# Nanobody mutations against an NfeD-like C-terminal domain

The target is an NfeD-like C-terminal domain-containing protein from Gammaproteobacteria.

Target sequence: MLFRIIELTQGNLNNNHLYLSSIIDLFPADSIGGPNESELGAQLEIHCGIAEPILTDIAGDKKIFRKRSWVGDFFQSHSLSAGNRIIIEKTGINRYHIYPVRA

Starting nanobody, numbered sequentially rather than by an antibody scheme: QVQLVESGGGLVQAGGSLRLSCAASGIVSSIFAMAWYRQDPGKQRALVARIIDGLPPYYDDSVKGRFTISRDNAKNTVHLQMNSLKPEDTAVYYCNALDVNRERDYWGQGTQVTVSS

Co-folded model of the target and the binder:
Amino acid sequence: MLFRIIELTQGNLNNNHLYLSSIIDLFPADSIGGPNESELGAQLEIHCGIAEPILTDIAGDKKIFRKRSWVGDFFQSHSLSAGNRIIIEKTGINRYHIYPVRA
Amino acid sequence: QVQLVESGGGLVQAGGSLRLSCAASGIVSSIFAMAWYRQDPGKQRALVARIIDGLPPYYDDSVKGRFTISRDNAKNTVHLQMNSLKPEDTAVYYCNALDVNRERDYWGQGTQVTVSS
């Protein structure tokens, strides 16, 4: 199964984090890096509706995407709030699409 | 529970056109999204186009302006109009349907598209 569903919490919105621990099996193990940038994992290509895709690994300590600045923009551009659901879909090698559930 | 049947593939000269169709049958009432993926020999499947009711379609950059995805009302049938075909478009094309409420997806058997130069 090439997708997972996350229900957003206020903590996600407050911190601009997508917590990946419960869905970590969707991602390649080598994309999980260490806690800081000296230990980057393999880069993932993230398509979230912004014009340029984001290149990031997964920070191994918190199991979040290491680059975070796009997450707030994604939440805002789709007017997302706590209780809304999003889909994370593997769409190719190291390529993922993230988009809201609207129904 | 859901069956997807693709049709419309074949052999075509570069610059030509094909229209792929995918019909979903069975328990189809909660299909959220339908998509076309392609698979090159020895490679993983990659998204080509996706359609979700009420949203603009998504297209991979390599097919923008040449391919058009559309969905028939209430029939759970999706089409891919493939224009200005290039030899690089040669692949097996797979239909995919996503059921968010059941948290599963479904795949067709694939249809071969071959574009000769």

All structures and binding effects described here are computational predictions, not measurements.

## 1. V100S

V100S is predicted to weaken binding sharply relative to the starting design, which is the initial reference. Binder V100, in CDR3, packs against target I5, I87 and V101. The serine mutant cannot be placed on the target with confidence, so its contacts are unknown. A small polar side chain is probably a poor match for this aliphatic patch.

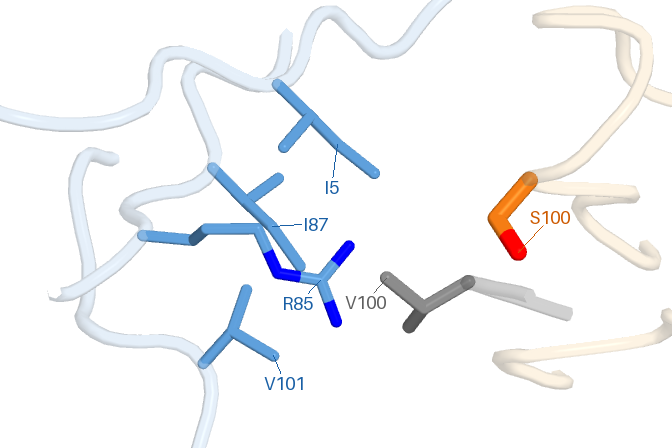
V100S with target I5, R85, I87 and V101; the old side chain is gray, the new one orange and the target residues blue. Each close-up shows one of several predicted models, with close polar atoms joined by dashes; a bond that most other predictions lack is treated as absent in the text.

## 2. L55W

With L55W, predicted affinity is essentially unchanged. Binder L55, in CDR2, only grazes target R102, whereas tryptophan lies against target Y99, P100 and R102. The larger ring adds contact without a clear benefit, and the reference keeps leucine.

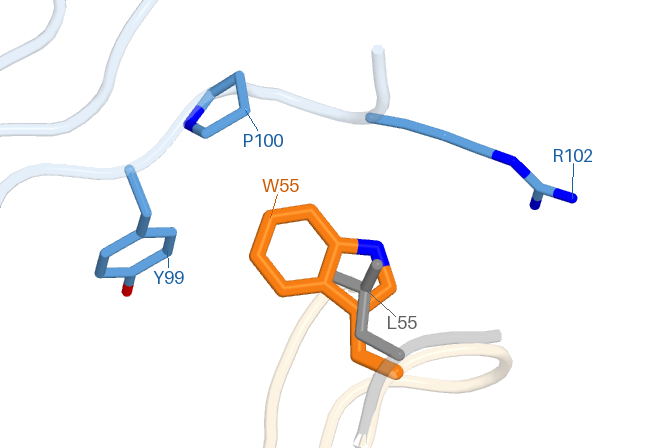
L55W with target Y99, P100 and R102.

## 3. R104E

R104E is level with the reference by the score and is not retained. Arginine and glutamate at this CDR3 position each make only marginal contact with target M1 and F3. Tolerance of a charge reversal suggests that this side chain contributes little to the interface.

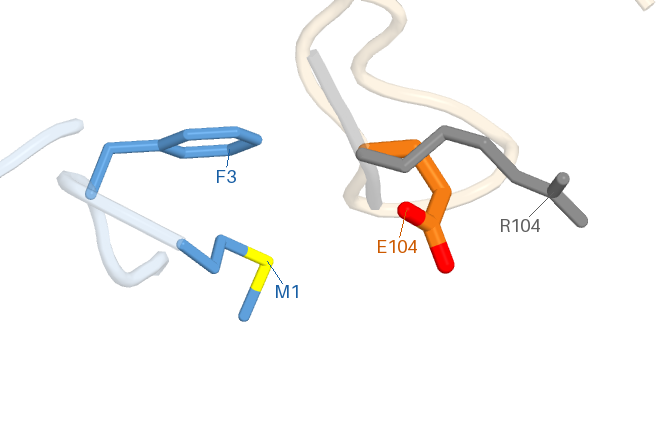
R104E with target M1 and F3.

## 4. N101L

N101L has no appreciable effect on predicted binding. Binder N101, in CDR3, brushes target R85, and leucine makes no consistent contact, although binder F32 now reaches target R102. A hydrophobic group appears to gain nothing at this peripheral position, so asparagine stays.

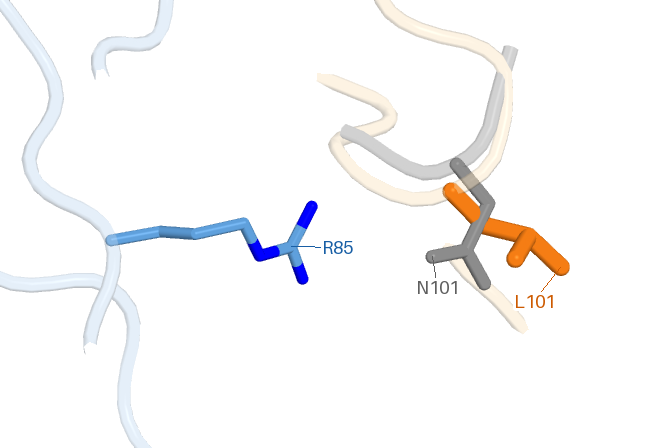
N101L with target R85.

## 5. D105T

Predicted affinity holds steady with D105T. Threonine rests against target F3, as aspartate does at this CDR3 position. Elsewhere, binder V100 loses contact with target I5, and binder W107 with target L2. Replacing the charge with a short neutral side chain brings no net advantage, and the reference is unchanged.

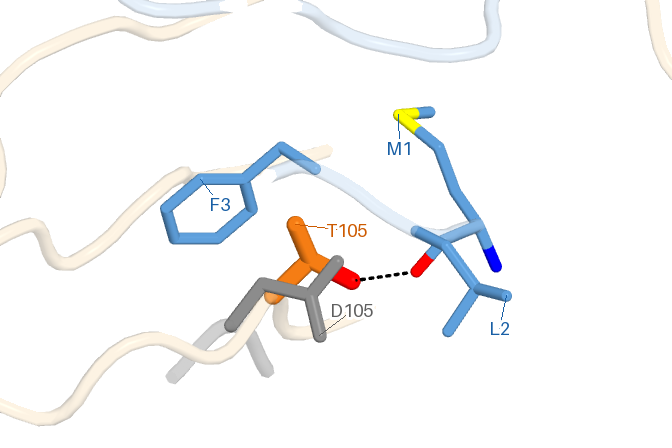
D105T with target M1, L2 and F3.

## 6. Y58R

Y58R is predicted to diminish binding greatly and is discarded. Binder Y58, in CDR2, packs against target H97, and arginine keeps that contact. Binder R50 even gains packing against target E89 and a hydrogen bond to target Y99, so the contacts do not explain the loss. One possibility is that another positive charge is unfavorable in a region that already holds binder R50 and target R95.

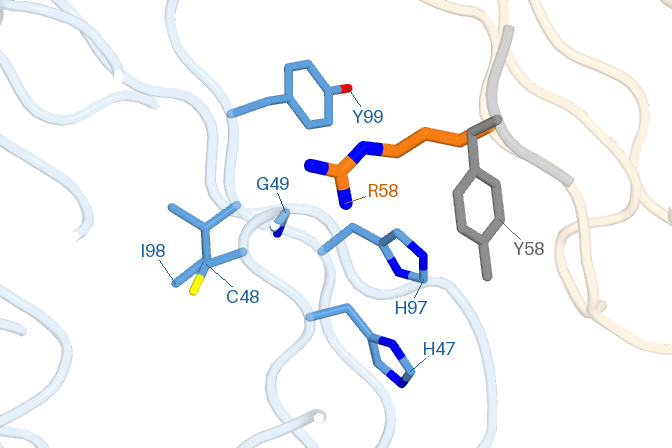
Y58R with target H47, C48, G49, H97, I98 and Y99.

## 7. V100F

Predicted affinity falls with V100F. Phenylalanine keeps the valine's contacts with target I5 and V101 but meets target R85 in place of I87. Together with the serine result, this suggests that the site depends on shape as well as hydrophobicity, with a compact branched side chain fitting better than a ring. The reference retains valine.

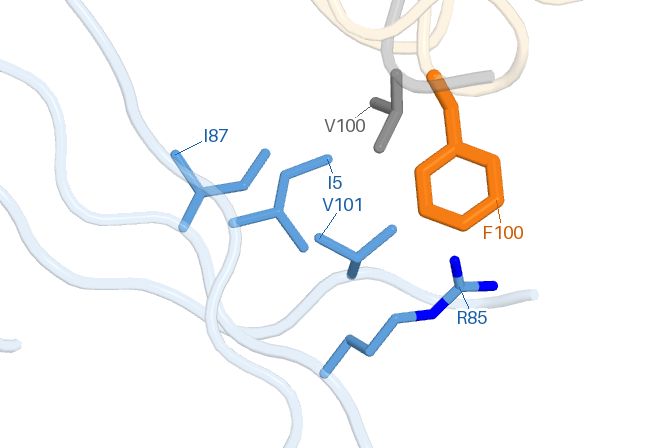
V100F with target I5, R85, I87 and V101.

## 8. Y58N

Y58N scores about the same as the reference and is not adopted. Asparagine makes only glancing contact with target H97, which instead forms a hydrogen bond with binder R50. Framework residue Y37 of the binder shifts its packing from target T91 to L2. The ring at binder position 58 thus seems dispensable, and the penalty for Y58R more likely reflects the charge or length of arginine.

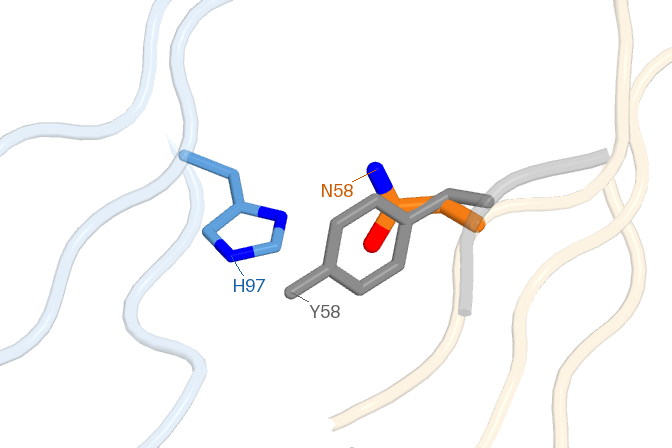
Y58N with target H97.

## 9. P57D

P57D is predicted to strengthen binding, and this mutant becomes the reference. Neither proline nor aspartate at this CDR2 position makes a consistent contact with the target. Binder F32 gains packing against target R102, but that also occurs in N101L without benefit, so the contacts leave the improvement unexplained. The effect may be indirect, arising from a less constrained backbone or the added negative charge.

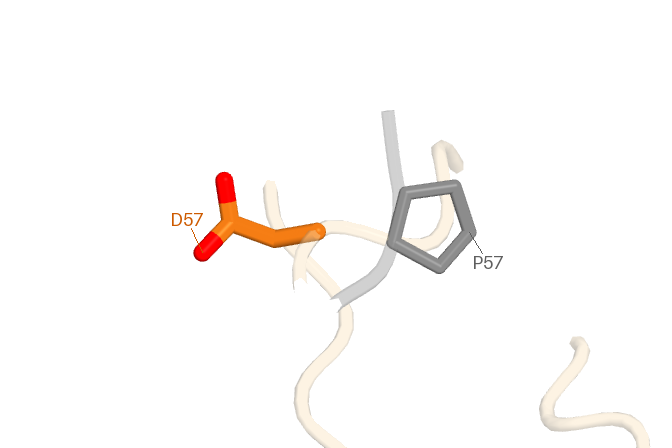
P57D, with no target residue close enough to be drawn.

## 10. D105M

Predicted affinity rises when D105M is added to the P57D reference. Aspartate touches only target F3, whereas methionine extends across target L2, F3 and E89. Binder R50 also gains a hydrogen bond to target Y99.

A long, flexible, nonpolar side chain plausibly covers the hydrophobic surface at the target's N-terminus better. Since threonine makes no difference at this position, reach probably matters more than removal of the charge alone. The reference now carries P57D and D105M.

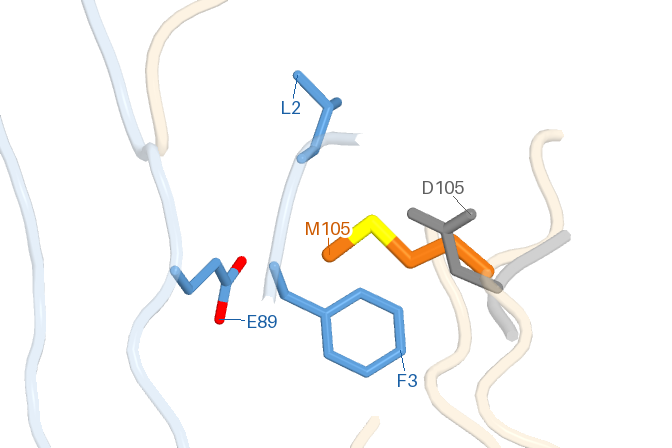
D105M with target L2, F3 and E89.

## 11. I52F

I52F is inferior to the reference by the score. Isoleucine and phenylalanine at this CDR2 position both pack against target Y99, but in the mutant, binder R50 loses its hydrogen bonds to target H97 and Y99. The bulkier ring may disturb the neighboring arginine while finding no new partner of its own. Isoleucine is kept.

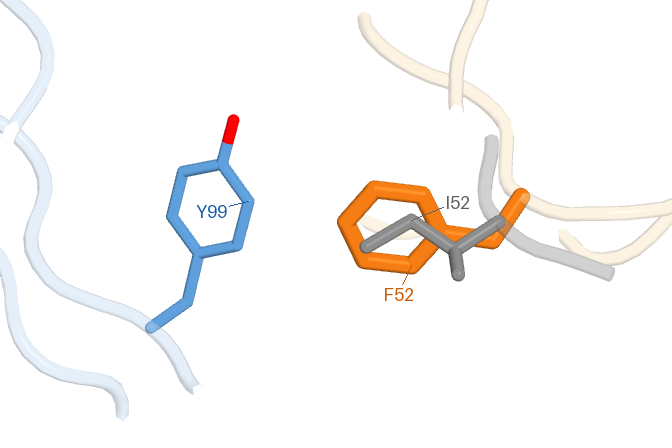
I52F with target Y99.

## 12. F32L

F32L is predicted to weaken binding and is dropped. Binder F32, in CDR1, spans target I87, Y99 and V101, of which leucine retains only V101. Binder R50 packs against target H97 but loses its hydrogen bonds to H97 and Y99, and binder V100 separates from target I5. Leucine is hydrophobic but apparently cannot cover the surface that the flat ring does.

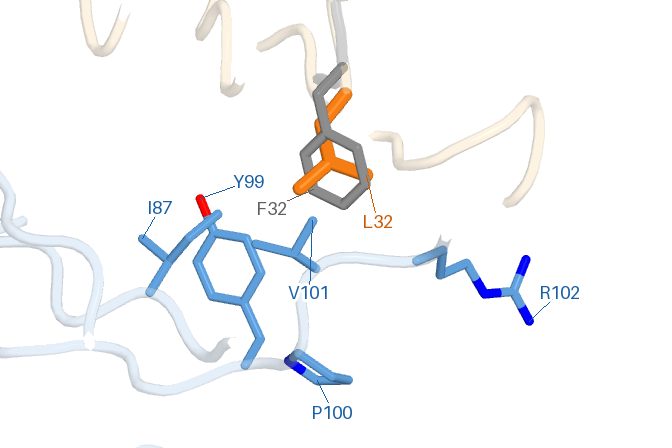
F32L with target I87, Y99, P100, V101 and R102.

## 13. F32V

With F32V, predicted affinity falls steeply, and the reference stands. Valine gives up the ring's packing against target I87, Y99 and V101, leaving only faint contact with target I87 and A103. Binder R50 again packs against target H97 and loses its hydrogen bond to Y99. This side chain seems too short to bridge the patch.

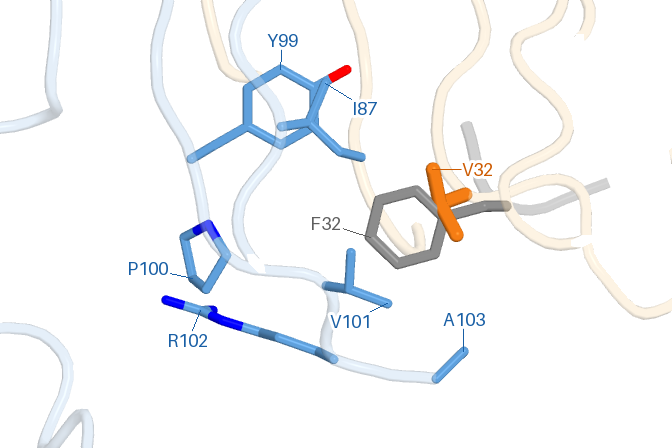
F32V with target I87, Y99, P100, V101, R102 and A103.

## 14. F32I

F32I is far inferior to the reference by the score and is also discarded. Isoleucine merely skims target I87 and misses Y99 and V101. As in F32L, binder R50 trades its hydrogen bonds to target H97 and Y99 for packing against H97, and binder V100 loses target I5. A new contact between binder Q44 and target I93 does not compensate. Isoleucine has the same volume as leucine yet fares worse, which suggests that branching close to the backbone, as in valine, is an added liability.

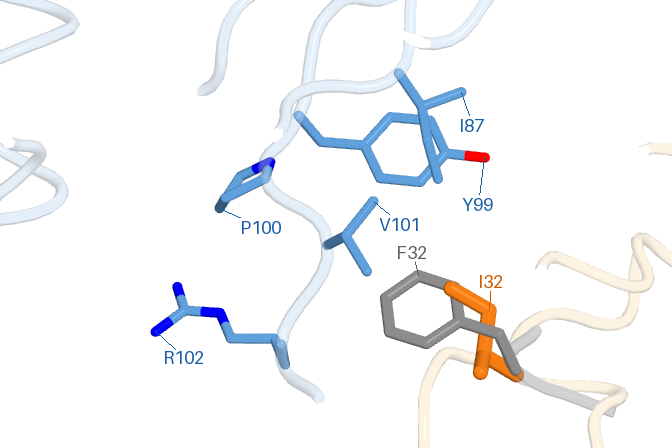
F32I with target I87, Y99, P100, V101 and R102.

## 15. F32S

F32S is predicted to diminish binding, so phenylalanine remains. Serine makes no lasting contact with the target, and binder E103 loses its packing against target I5. Binder Q44 meets target I93, and binder N101 gains a hydrogen bond to target R85.

The penalty is smaller than for valine or isoleucine, so size and hydrophobicity alone do not order these mutants. Serine may be less disruptive because it is unbranched and spares the hydrogen bonds of binder R50. All of these smaller side chains nevertheless fall short of the aromatic ring.

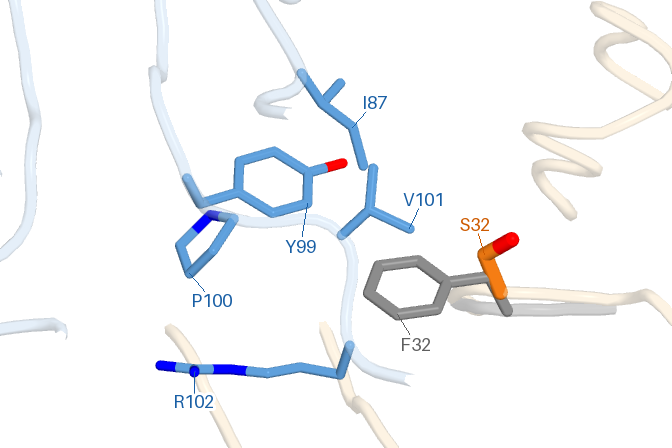
F32S with target I87, Y99, P100, V101 and R102.

## 16. V100W

V100W is predicted to weaken binding severely. In the current reference, binder V100 packs against target I5 and V101. Tryptophan leaves I5 and covers target I87, Y99, V101 and R102, while binder F32 loses its contacts with I87, Y99 and V101. Binder Q44 and R50 gain packing against target I93 and H97, respectively.

The indole appears to displace binder F32 from its site, so the broader contact comes at a neighbor's expense. Valine, which outperforms serine and both aromatic replacements, is retained.

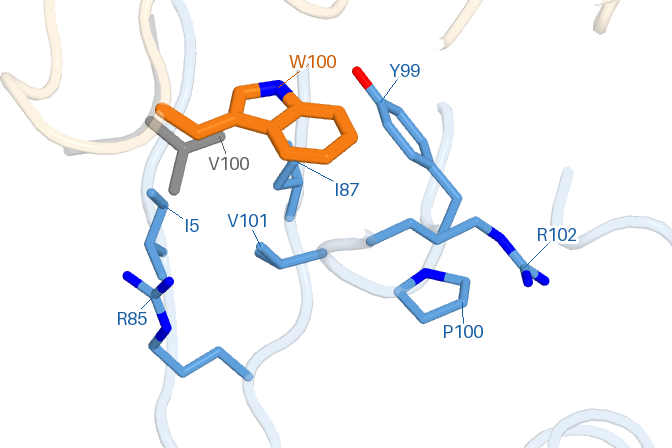
V100W with target I5, R85, I87, Y99, P100, V101 and R102.

## 17. F32Y

F32Y is predicted to boost binding. Tyrosine preserves the phenylalanine's packing against target I87, Y99 and V101 and adds hydrogen bonds to the backbone of target P100 and R102. Binder Q44 also contacts target I93, although it does so in several inferior mutants as well.

The gain most likely comes from the hydroxyl, which the ring holds within reach of the target backbone where a strand gives way to a loop. Unlike the smaller replacements, tyrosine adds polar interactions without sacrificing the aromatic surface. F32Y joins P57D and D105M in the reference.

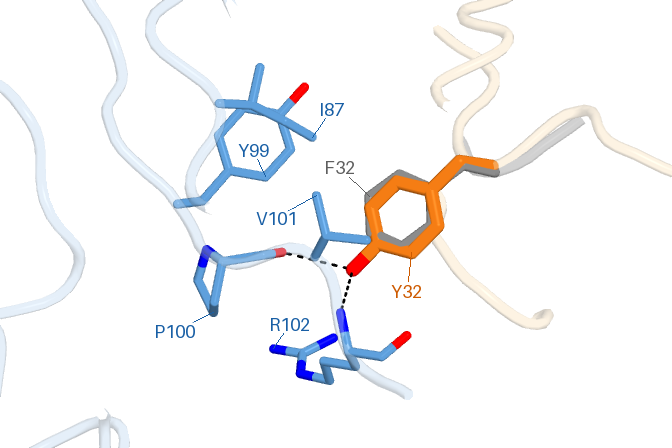
F32Y with target I87, Y99, P100, V101 and R102.

## 18. L98H

Predicted affinity falls substantially with L98H, which is not carried forward. Binder L98, in CDR3, packs against target F3 and I87. Histidine keeps F3 but loses I87, packing against target E89 and forming hydrogen bonds to E89 and Y99. Binder R50 loses its own hydrogen bond to target Y99.

The new polar contacts apparently cannot repay the loss of hydrophobic packing. Histidine may also compete with binder R50, which engages the same target residues.

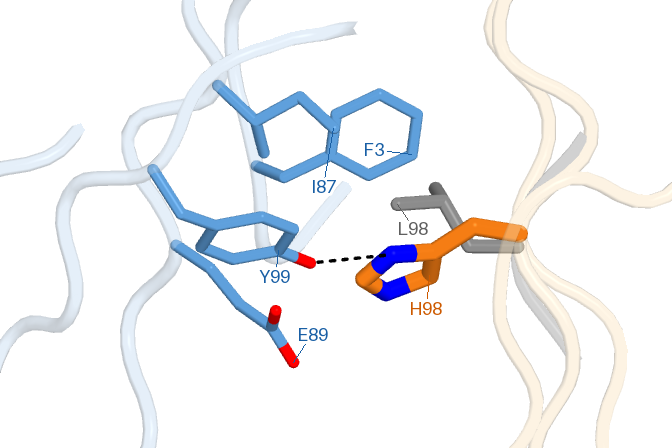
L98H with target F3, I87, E89 and Y99.

## 19. L98A

L98A is likewise predicted to weaken binding markedly, and leucine is kept. Alanine makes no stable contact with the target, forfeiting the packing against F3 and I87, and binder R50 again loses its hydrogen bond to target Y99. Because a small nonpolar residue and a polar ring both fare poorly, the position appears to need a nonpolar side chain large enough to reach both target F3 and I87.

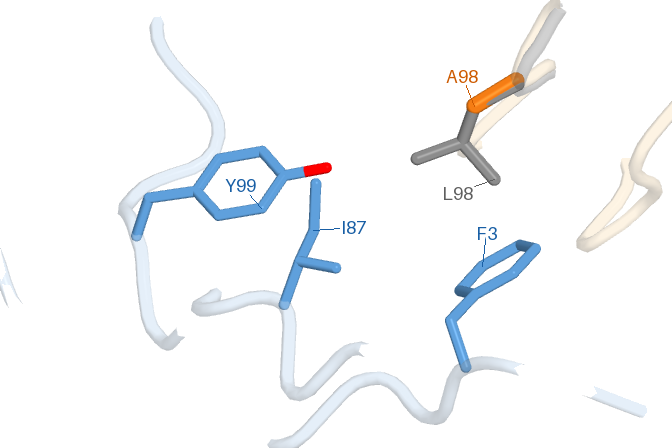
L98A with target F3, I87 and Y99.

## Final design

The best design overall combines F32Y, P57D and D105M. It is far superior to the starting nanobody by the score, and its interface is predicted with confidence.

Final sequence: QVQLVESGGGLVQAGGSLRLSCAASGIVSSIYAMAWYRQDPGKQRALVARIIDGLPDYYDDSVKGRFTISRDNAKNTVHLQMNSLKPEDTAVYYCNALDVNRERMYWGQGTQVTVSS

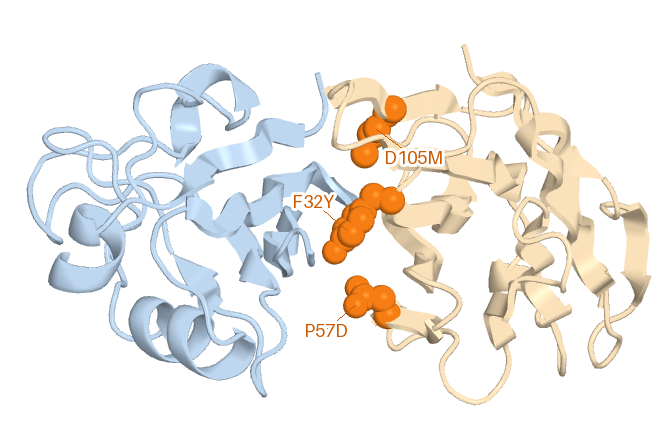
The whole final complex, with the target in pale blue, the binder in pale orange and the side chains that differ from the start as orange spheres.

## What the target wants from a binder

The predictions favor closely fitted nonpolar contact with target F3, I5, I87, Y99 and V101, carried chiefly by binder positions 32, 98 and 100. Position 32 needs an aromatic ring, preferably tyrosine, which also hydrogen-bonds to the target backbone. Leucine is favored at 98 and the compact valine at 100. At binder position 105, the long side chain of methionine extends this surface toward target L2.

Polar contacts lie alongside. Binder R50 forms a salt bridge with target E89 and hydrogen bonds to H97 and Y99, with binder I52 packing against Y99. In the binder framework, Y37 hydrogen-bonds to target E89, L47 makes a backbone hydrogen bond with target T91, and D60 forms a salt bridge with target R95. Binder R50 and these framework residues are not mutated here, so their importance is inferred from the structures alone. Aspartate is favored over proline at binder position 57 for reasons the contacts do not reveal, while the mutations tested at 55, 101 and 104 make little difference.

The predictions argue against smaller, nonaromatic side chains at binder position 32, alanine or histidine at 98, serine or aromatic rings at 100, phenylalanine at 52 and arginine at 58. Added contacts are favored when they preserve the existing packing and hydrogen bonds, and even then they do not guarantee a predicted gain.